The target is a nonstructural protein from Microviridae sp., or possibly one domain of it: MKMKMFSVFDIKAEAFMVPWFMPAQGQAVRAFSDLVEDRNSMVGKHPGDYKLVYIGEFDDSNGEFFPGGLISLGFGTDYVPKAEVMALHKGTA

The starting binder is an antibody Fv: VH: QVQLVQSGAEVKKPGASVKVSCKASGYTEEFASIHWVRQAPGQGLEWMGETLLNRPGVTYNEKFKGKATMTRDTSTSTAYMELSSLRSEDTAVYYCTILLEDVGGFPYWGQGTLVTVSS VL: DIVMTQTPLSLSVTPGQPASISCRSSQSLLRIFGVTYLEWYLQKPGQSPKLLIYKVSDRFSGVPDRFSGSGSGTDFTLKISRVEAEDVGVYYCFQGNVLLSTFGQGTKLEIK

Predicted structure:
């Protein structure tokens, strides 16, 4: 099964954080949003310093990595909740 | 298969604004971003910024912050770039292109939109 | 900001001869699992740019094998082993990072 691979770019450190994998449904957006909302995380403390990035795909059946387009999924500040956005996302798994 | 179709050429006076559209079709990826590139007459290519088509996310080249506003309409797979307070220096061809999950470059480009700013 | 500097800015080549275009970045380009997002484009007069090479050395579909890319860090090269008449145009290198993407100033290739 191919899993999407993501990382967070730390603008101040000029480095990518340890990557992680999600199913094709883009659950990385949810995980990053949770980090932005966590006031104790570095991302939550400084959301403008972090950027979510899609890197490629990993096939867990044979261990192959497929580097893709380096897709910018936005800064932490793009994920700061707004009342309307938070209300619309309540029922989404 | 992937197509990017831009709005037609525009002639504007200094001080006006213009909104260029870029309709994307024929892709299946969950994540796709539209990038805007300008080319002034006789000049090279200049990256202006990007917007994600299906989620919030915009990155501007600092040079164009305040000049350009990039938005999208997810329901029509259309990206927009609005240029404000137009000056003669804004006369250029504006291209859109697309970055996709499975390709590491820009294989598909719009046809370009000529924006002419004249008094 | 990352500045991409191309040399030469203009190149005149006899058909069948090789050509080489250099691209230097002002700082080392980021790598992700050994991948650098460095690309080469050809723009013919009156046309949109066309992708030739991505990820430093990967040829895009339909690009002839006479085109090759190489390099790492700050120094990158596009080579054409045998220049043909259809290769005329302006060549741009491009770096795509997560903050700012940058084109080089372009190299015009002409046929003698």
């Amino acid at each position: 099964m191919k899993m999407k691979m993501f990382s967070v770019f730390d603008i101040k450190a000029e480095a990518f954080m340890v990557p992680w994998f999600m199913p094709a449904q883009g659950q990385a957006v949810r995980a990053f949003s949770d980090l932005v909302e966590d006031r104790n995380s570095m991302v939550g403390k400084h959301p403008g310093d972090y950027k979510l990035v899609y890197i490629g795909e990993f096939d867990d059946s044979n261990g192959e990595f497929f580097p893709g387009g380096l897709i910018s999924l936005g800064f932490g500040t793009d994920y700061v909740p707004k009342a309307e956005v938070m209300a619309l996302h309540k029922g989404t798994a | 298969q992937v197509q990017l179709v831009q709005s037609g050429a525009e002639v504007k006076k200094p001080g006006a604004s213009v909104k260029v559209s870029c309709k994307a079709s024929g892709y299946t990826e969950e994540f796709a971003s539209i990038h805007w590139v300008r080319q002034a007459p006789g000049q090279g290519l200049e990256w202006m910024g990007e917007t994600l088509l299906n989620r919030p996310g915009v990155t501007y080249n600092e040079k164009f912050k305040g000049k350009a506003t990039m938005t999208r309409d997810t329901s029509t797979s259309t990206a927009y770039m609005e240029l404000s307070s137009l000056r003669s220096e804004d006369t250029a061809v504006y291209y859109c292109t697309i970055l996709l999950e499975d390709v590491g470059g820009f294989p598909y480009w719009g046809q370009g939109t000529l924006v002419t700013v004249s008094s | 900001d990352i500045v991409m500097t191309q040399t030469p800015l203009s190149l005149s080549v006899t058909p069948g001869q090789p050509a080489s275009i250099s691209c230097r970045s002002s700082q080392s380009l980021l790598r992700i699992f050994g991948v650098t997002y460095l690309e080469w484009y050809l723009q013919k007069p009156g046309q949109s740019p066309k992708l030739l090479i991505y990820k430093v050395s990967d040829r895009f579909s339909g690009v002839p094998d006479r085109f090759s890319g190489s390099g790492s860090g700050t120094d990158f090269t596009l080579k054409i082993s045998r220049v043909e008449a259809e290769d005329v145009g302006v060549y741009y290198c491009f770096q795509g990072n997560v903050l700012l993407s940058t084109f080089g100033q372009g190299t015009k290739l002409e046929i003698k």

Heavy-chain residues carry the prefix H:, light-chain residues L:, and target residues none. Numbering runs sequentially along each chain and follows no antibody scheme. All structures and outcomes here come from computation, so real binding may differ.

The site consists mostly of strands and loops. In the starting model, the heavy chain lies against F6, V29, I71 and L73 and makes backbone hydrogen bonds to G69, with the charged K4 and K51 also engaged. The light chain covers a hydrophobic patch that includes F9, I11, F16, V53 and L70. Each variant is made from the running best, initially this design, and compared with it.

What happens with H:S33T + L:L99I, in CDR-H1 and CDR-L3?

The modelled interface improves, and this variant becomes the running best. Serine at H:33 only grazes I71, while threonine, with its extra methyl group, also brushes S72. Isoleucine at L:99 rests on F9 and I11, as leucine did. Elsewhere, H:F31 gains contact with Q25, while H:L100 and H:V103 lose their backbone hydrogen bonds to G69. A snugger fit at H:33 is plausible, but this comparison cannot credit either mutation alone.

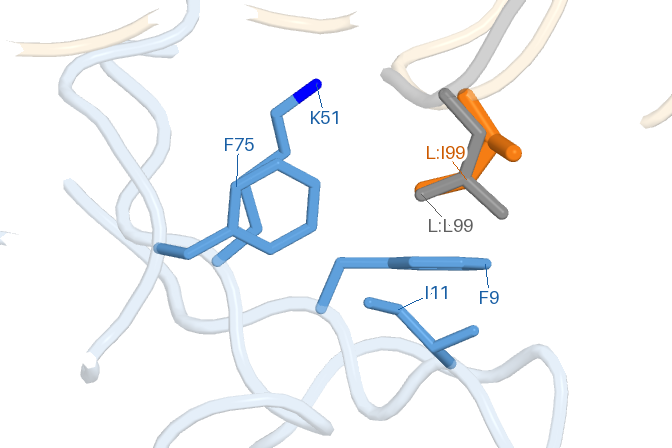
L:L99I beside F9, I11, K51 and F75, with the old side chain in gray, the new one in orange and target residues in blue. Only one of the repeated predictions is pictured each time, with dashes for its possible hydrogen bonds; the text goes by what most predictions agree on, which may be fewer bonds.

How does H:F31Y, which adds a hydroxyl to a CDR-H1 ring, fare?

It is a much poorer predicted binder and is discarded. Phenylalanine lies against Q25, I71 and L73. Tyrosine keeps Q25 and L73 but trades I71 for V29, and L:I32 loses contact with L70. The hydroxyl finds no hydrogen-bond partner on the target, so it may be pushing the ring out of a largely nonpolar seat.

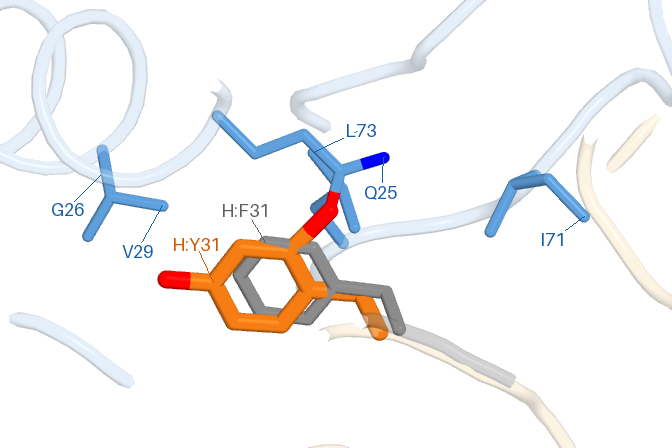
H:F31Y with Q25, G26, V29, I71 and L73.

What does H:G57R do in CDR-H2?

It is expected to hurt, so glycine stays. Glycine makes only glancing contact with G74 and D78. Arginine lies along L73, G74, D78 and Y79 and hydrogen bonds to the L73 backbone, while H:T59 comes away from F75. The added contacts do not explain the decline. Possibly the loop needs glycine's backbone freedom.

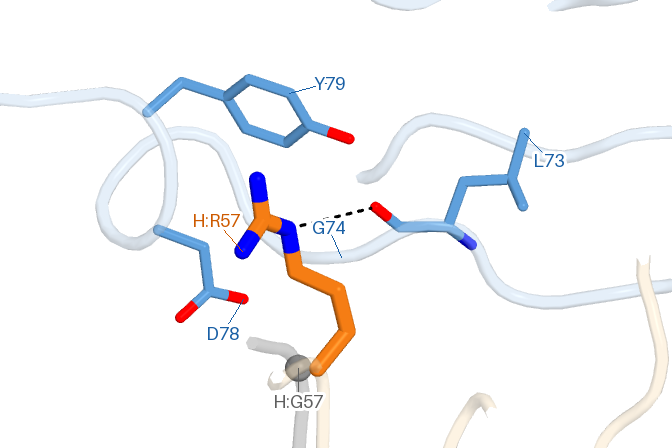
H:G57R with L73, G74, D78 and Y79.

What follows from H:E50R + H:L100S, in CDR-H2 and CDR-H3?

The modelled interface deteriorates sharply, and neither mutation is kept. H:E50 sat at the edge of contact with K51 and S72, and H:L100 lightly touched G69 and I71. The variant cannot be placed reliably on the target, so its contacts are unknown. Arginine could repel K51, and serine gives up hydrophobic bulk that may support the loop, but the two effects cannot be separated.

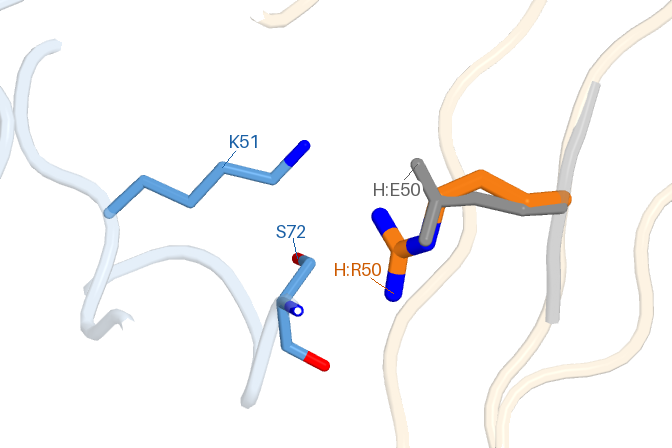
H:E50R near K51 and S72, with the variant laid onto the earlier design's pose.

How does L:V98M in CDR-L3 compare?

It underperforms badly in silico, and valine remains. L:V98 nestles among F9, F16, V53 and L70, with its backbone hydrogen bonded to K51. With methionine, no dependable binding pose emerges. Both residues are hydrophobic, so shape is the likely issue: a long, flexible chain may not fit a space suited to a short, branched one.

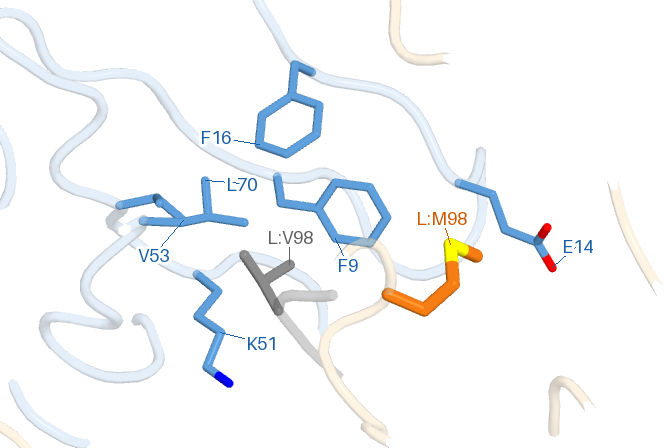
L:V98M among F9, F16, K51, V53 and L70, with the variant laid onto the earlier design's pose.

What is the effect of H:E101V in CDR-H3?

It is predicted to diminish binding greatly and is dropped. Glutamate forms a salt bridge with K4, leans on Y54 and I71, and makes a backbone hydrogen bond to G69, though it also sits near the like-charged E57. Valine preserves the packing and the backbone bond but has no charge, and H:L99 slips off G69. The attraction to K4 apparently outweighs any repulsion from E57.

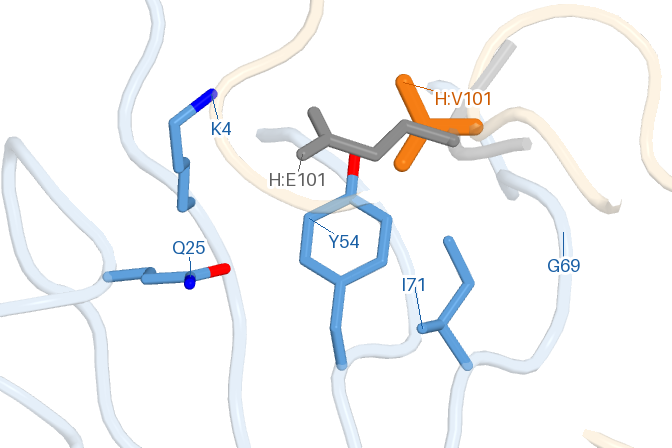
H:E101V with K4, Y54, G69 and I71.

Further along CDR-H3, what does H:G104P bring?

It is a better predicted binder and takes over as the running best. Glycine just skims G68 and G69, proline makes no consistent contact with the target, and H:T59 loses its contact with F75. These changes do not account for the gain. Since proline restricts the backbone, it may hold the loop in a shape suited to binding.

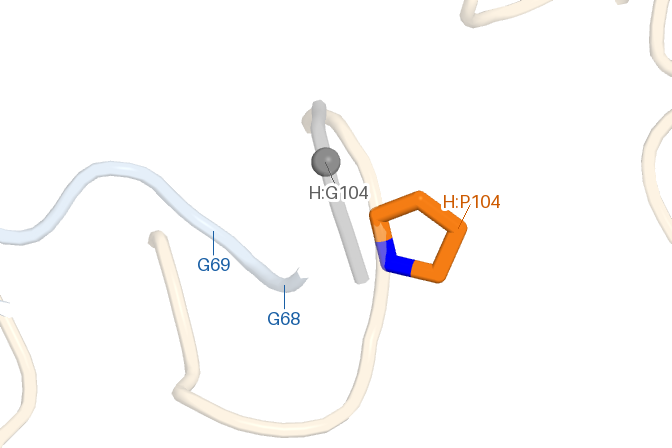
H:G104P near G68 and G69.

What becomes of the design with L:Y37L in CDR-L1?

The modelled interface deteriorates severely, so tyrosine is retained. Both side chains rest on L70, but in the leucine variant H:E101 loses its backbone hydrogen bond to G69. The broad aromatic ring may help seat the neighbouring CDR-H3 against this target loop in a way that leucine cannot.

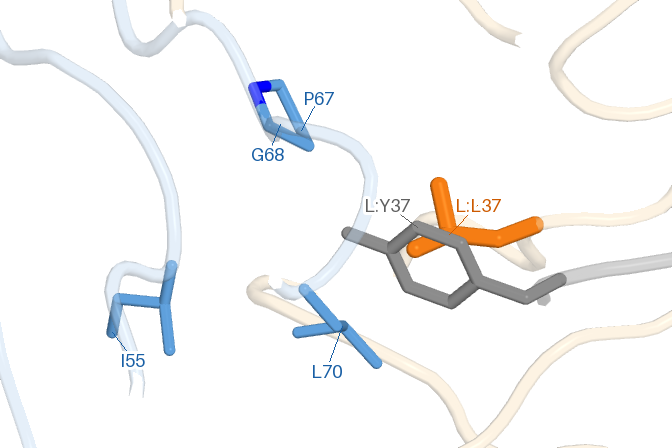
L:Y37L with I55, P67, G68 and L70.

How does H:T33H in CDR-H1 turn out?

It is expected to hurt a great deal, and threonine stays. Threonine lightly touches I71 and S72, whereas the histidine variant yields no trustworthy pose. Serine and threonine are both accommodated here, which suggests that the gap is too narrow for an imidazole ring.

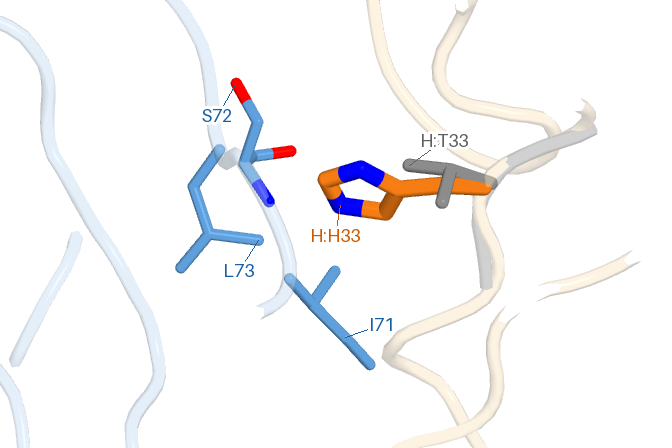
H:T33H by I71, S72 and L73, with the variant laid onto the earlier design's pose.

What happens when L:Y37F removes the tyrosine's hydroxyl?

This variant underperforms in silico and is set aside, though the loss is smaller than with leucine. Phenylalanine lies on L70 just as tyrosine does, so the contacts offer no direct explanation. The hydroxyl does bond to the G68 backbone in the starting model, although not in the running best. Together, the two substitutions suggest that both ring and hydroxyl contribute.

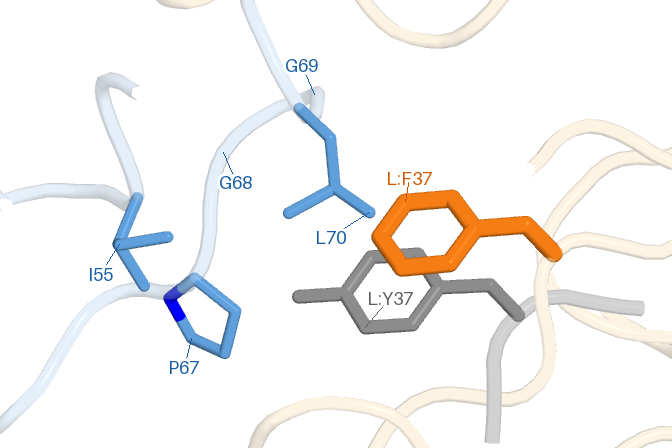
L:Y37F with P67, G68, G69 and L70.

What comes of L:I99L, which restores the original CDR-L3 residue?

It is predicted to boost binding and becomes the running best. Leucine keeps isoleucine's contacts with F9 and I11 and also reaches F75, perhaps because it branches farther from the backbone. This hints that H:S33T drove the earlier paired gain, although that mutation was never tested alone and H:G104P has since been added.

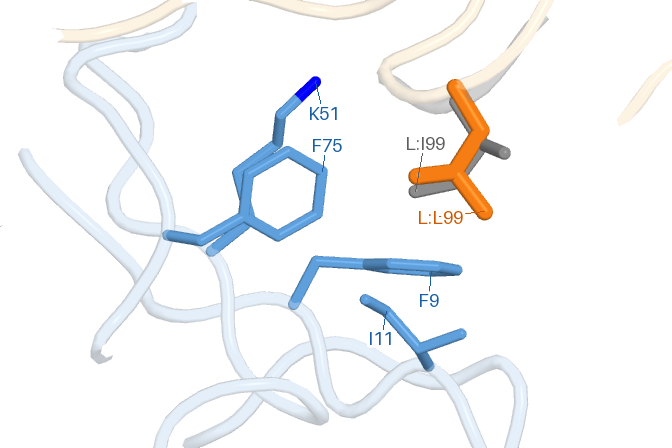
L:I99L with F9, I11, K51 and F75.

How does the design respond to H:E29D, a shorter acid in CDR-H1?

It becomes a far poorer predicted binder, and glutamate is kept. Neither acid makes lasting contact with the target, yet the interface shifts. H:T59 loses its packing against K51, H:L99 leaves L70, and H:L100 loses its backbone bond to G69. Meanwhile H:F31 meets Q25, and L:Y37 and L:K55 gain hydrogen bonds to the target backbone. The cause is unclear, but aspartate may alter the shape of CDR-H1.

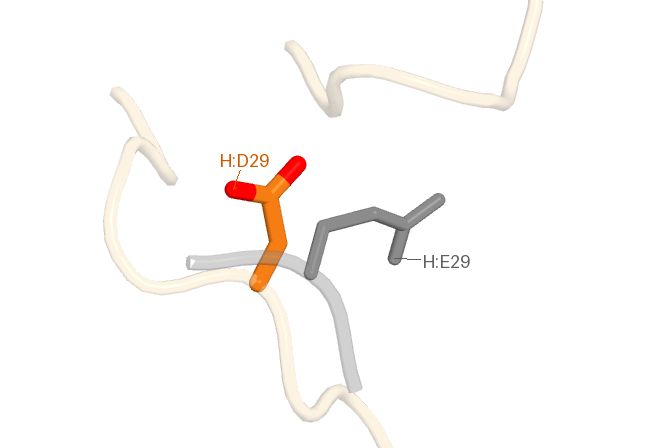
H:E29D, with no target residue close enough to be drawn.

What does H:T59Y do in CDR-H2?

The modelled interface deteriorates, so the mutation is not carried forward. Threonine both touches K51 and hydrogen bonds to it. Tyrosine instead lies on G74 and F75 and bonds to D78 and the G74 backbone. H:L99 also loses L70, and H:D102 comes near the like-charged E57. The new bonds seem not to repay these costs, suggesting that a small partner for K51 fits better.

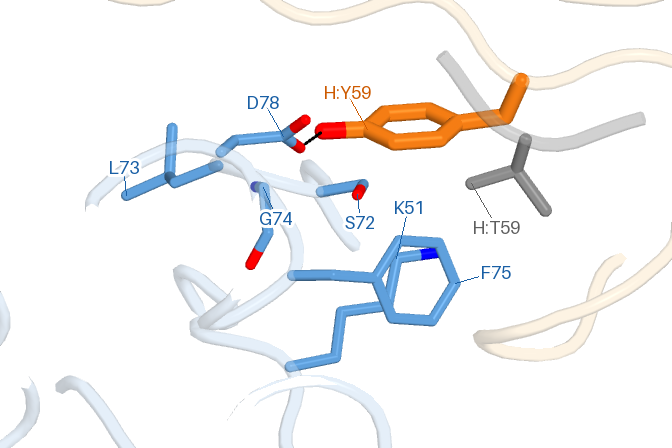
H:T59Y with K51, G74, F75 and D78.

How do H:E30D + H:F31Y, neighbours in CDR-H1, fare together?

The pair is predicted to diminish binding steeply and is rejected. In the running best, H:E30 forms a salt bridge with K4 and touches Q25, while H:F31 sits on F6, I71 and L73. Aspartate holds no stable contact, and tyrosine meets only Q25. Farther away, H:L100 loses its bond to G69 and L:V98 loses L70. H:F31Y was very costly alone in an earlier design, so it could explain much of this result.

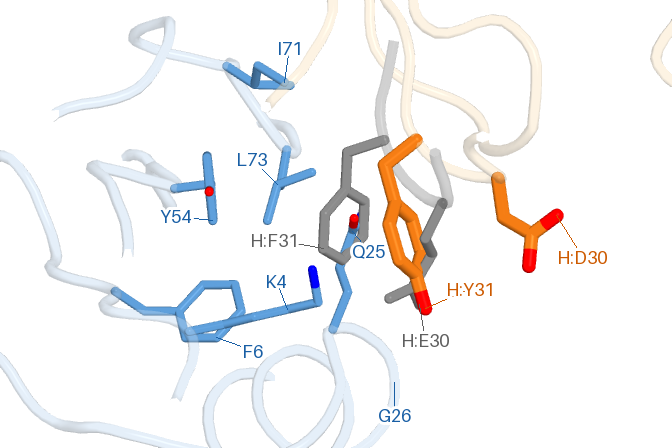
H:E30D + H:F31Y with K4, F6, Q25, I71 and L73.

What is the result of L:I32V, which trims a carbon from a CDR-L1 side chain?

Predicted binding is essentially unchanged, and the running best stands. Valine keeps isoleucine's contacts with F16 and L70 and adds I55, while L:L30 picks up F16. This part of the hydrophobic patch appears to accept either branched residue.

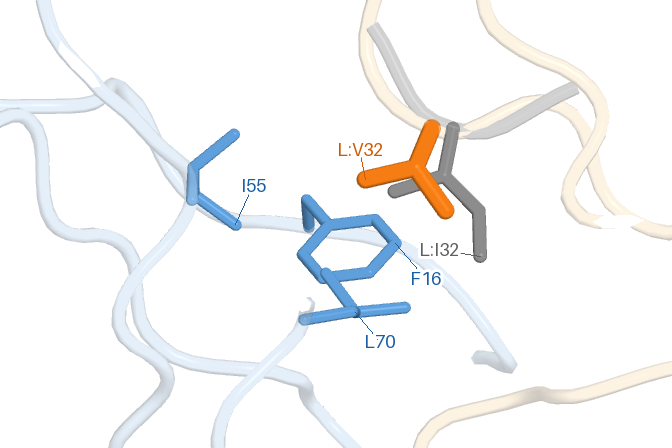
L:I32V with F16, I55 and L70.

What happens with H:E30D + L:G96K, in CDR-H1 and CDR-L3?

The variant performs about the same in silico and is not adopted. Aspartate touches Q25 but lacks the salt bridge to K4. Lysine brushes G69 and L70, where glycine had no regular contact, and H:L100 loses its backbone bond to G69. The salt bridge from H:30 may therefore be dispensable, unless the lysine offsets its loss.

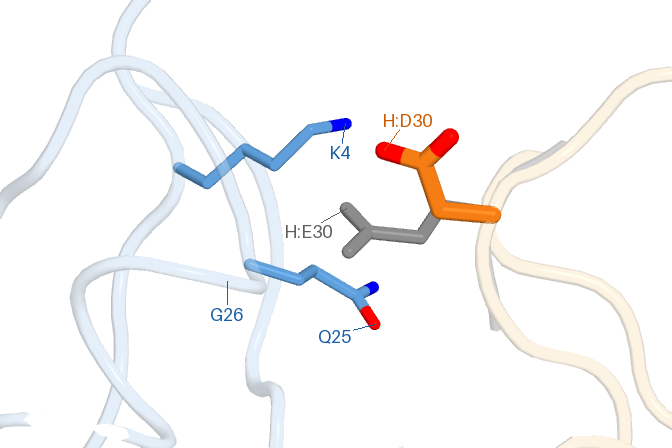
H:E30D with K4, Q25 and G26.

The best design overall is the one produced by restoring L:L99, and it differs from the start by H:S33T + H:G104P. It is a much better predicted binder than the starting design, and its interface is modelled with confidence.

Its sequence is: VH: QVQLVQSGAEVKKPGASVKVSCKASGYTEEFATIHWVRQAPGQGLEWMGETLLNRPGVTYNEKFKGKATMTRDTSTSTAYMELSSLRSEDTAVYYCTILLEDVPGFPYWGQGTLVTVSS VL: DIVMTQTPLSLSVTPGQPASISCRSSQSLLRIFGVTYLEWYLQKPGQSPKLLIYKVSDRFSGVPDRFSGSGSGTDFTLKISRVEAEDVGVYYCFQGNVLLSTFGQGTKLEIK

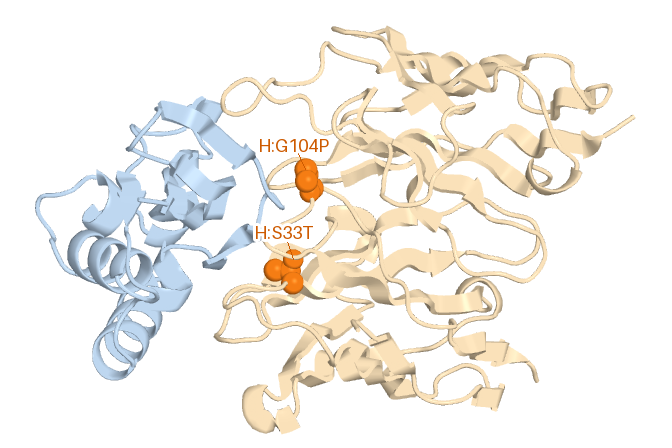
The whole final complex, with the target in pale blue, the binder in pale orange and the side chains that differ from the start as orange spheres.

For this target, the predictions favor closely fitted hydrophobic side chains supported by well-placed polar ones. The patch around F9, F16 and L70 suits a compact valine at L:98, leucine at L:99, and isoleucine or valine at L:32. The surface formed by F6, I71 and L73 suits phenylalanine at H:31, with a small residue such as threonine at H:33. The favored polar residues are glutamate at H:101 to pair with K4, threonine at H:59 to bond with K51, and tyrosine at L:37 beside L70. Loop shape seems to matter too, with proline preferred at H:104, glycine at H:57 and glutamate at H:29.

The predictions argue against adding a hydroxyl at H:31, lengthening L:98, putting bulky residues at H:33, H:57 or H:59, removing the charge at H:101, or giving up the ring or hydroxyl at L:37. They also caution against H:E29D and the combination H:E50R + H:L100S. On this surface, new contacts alone do not ensure better predicted binding.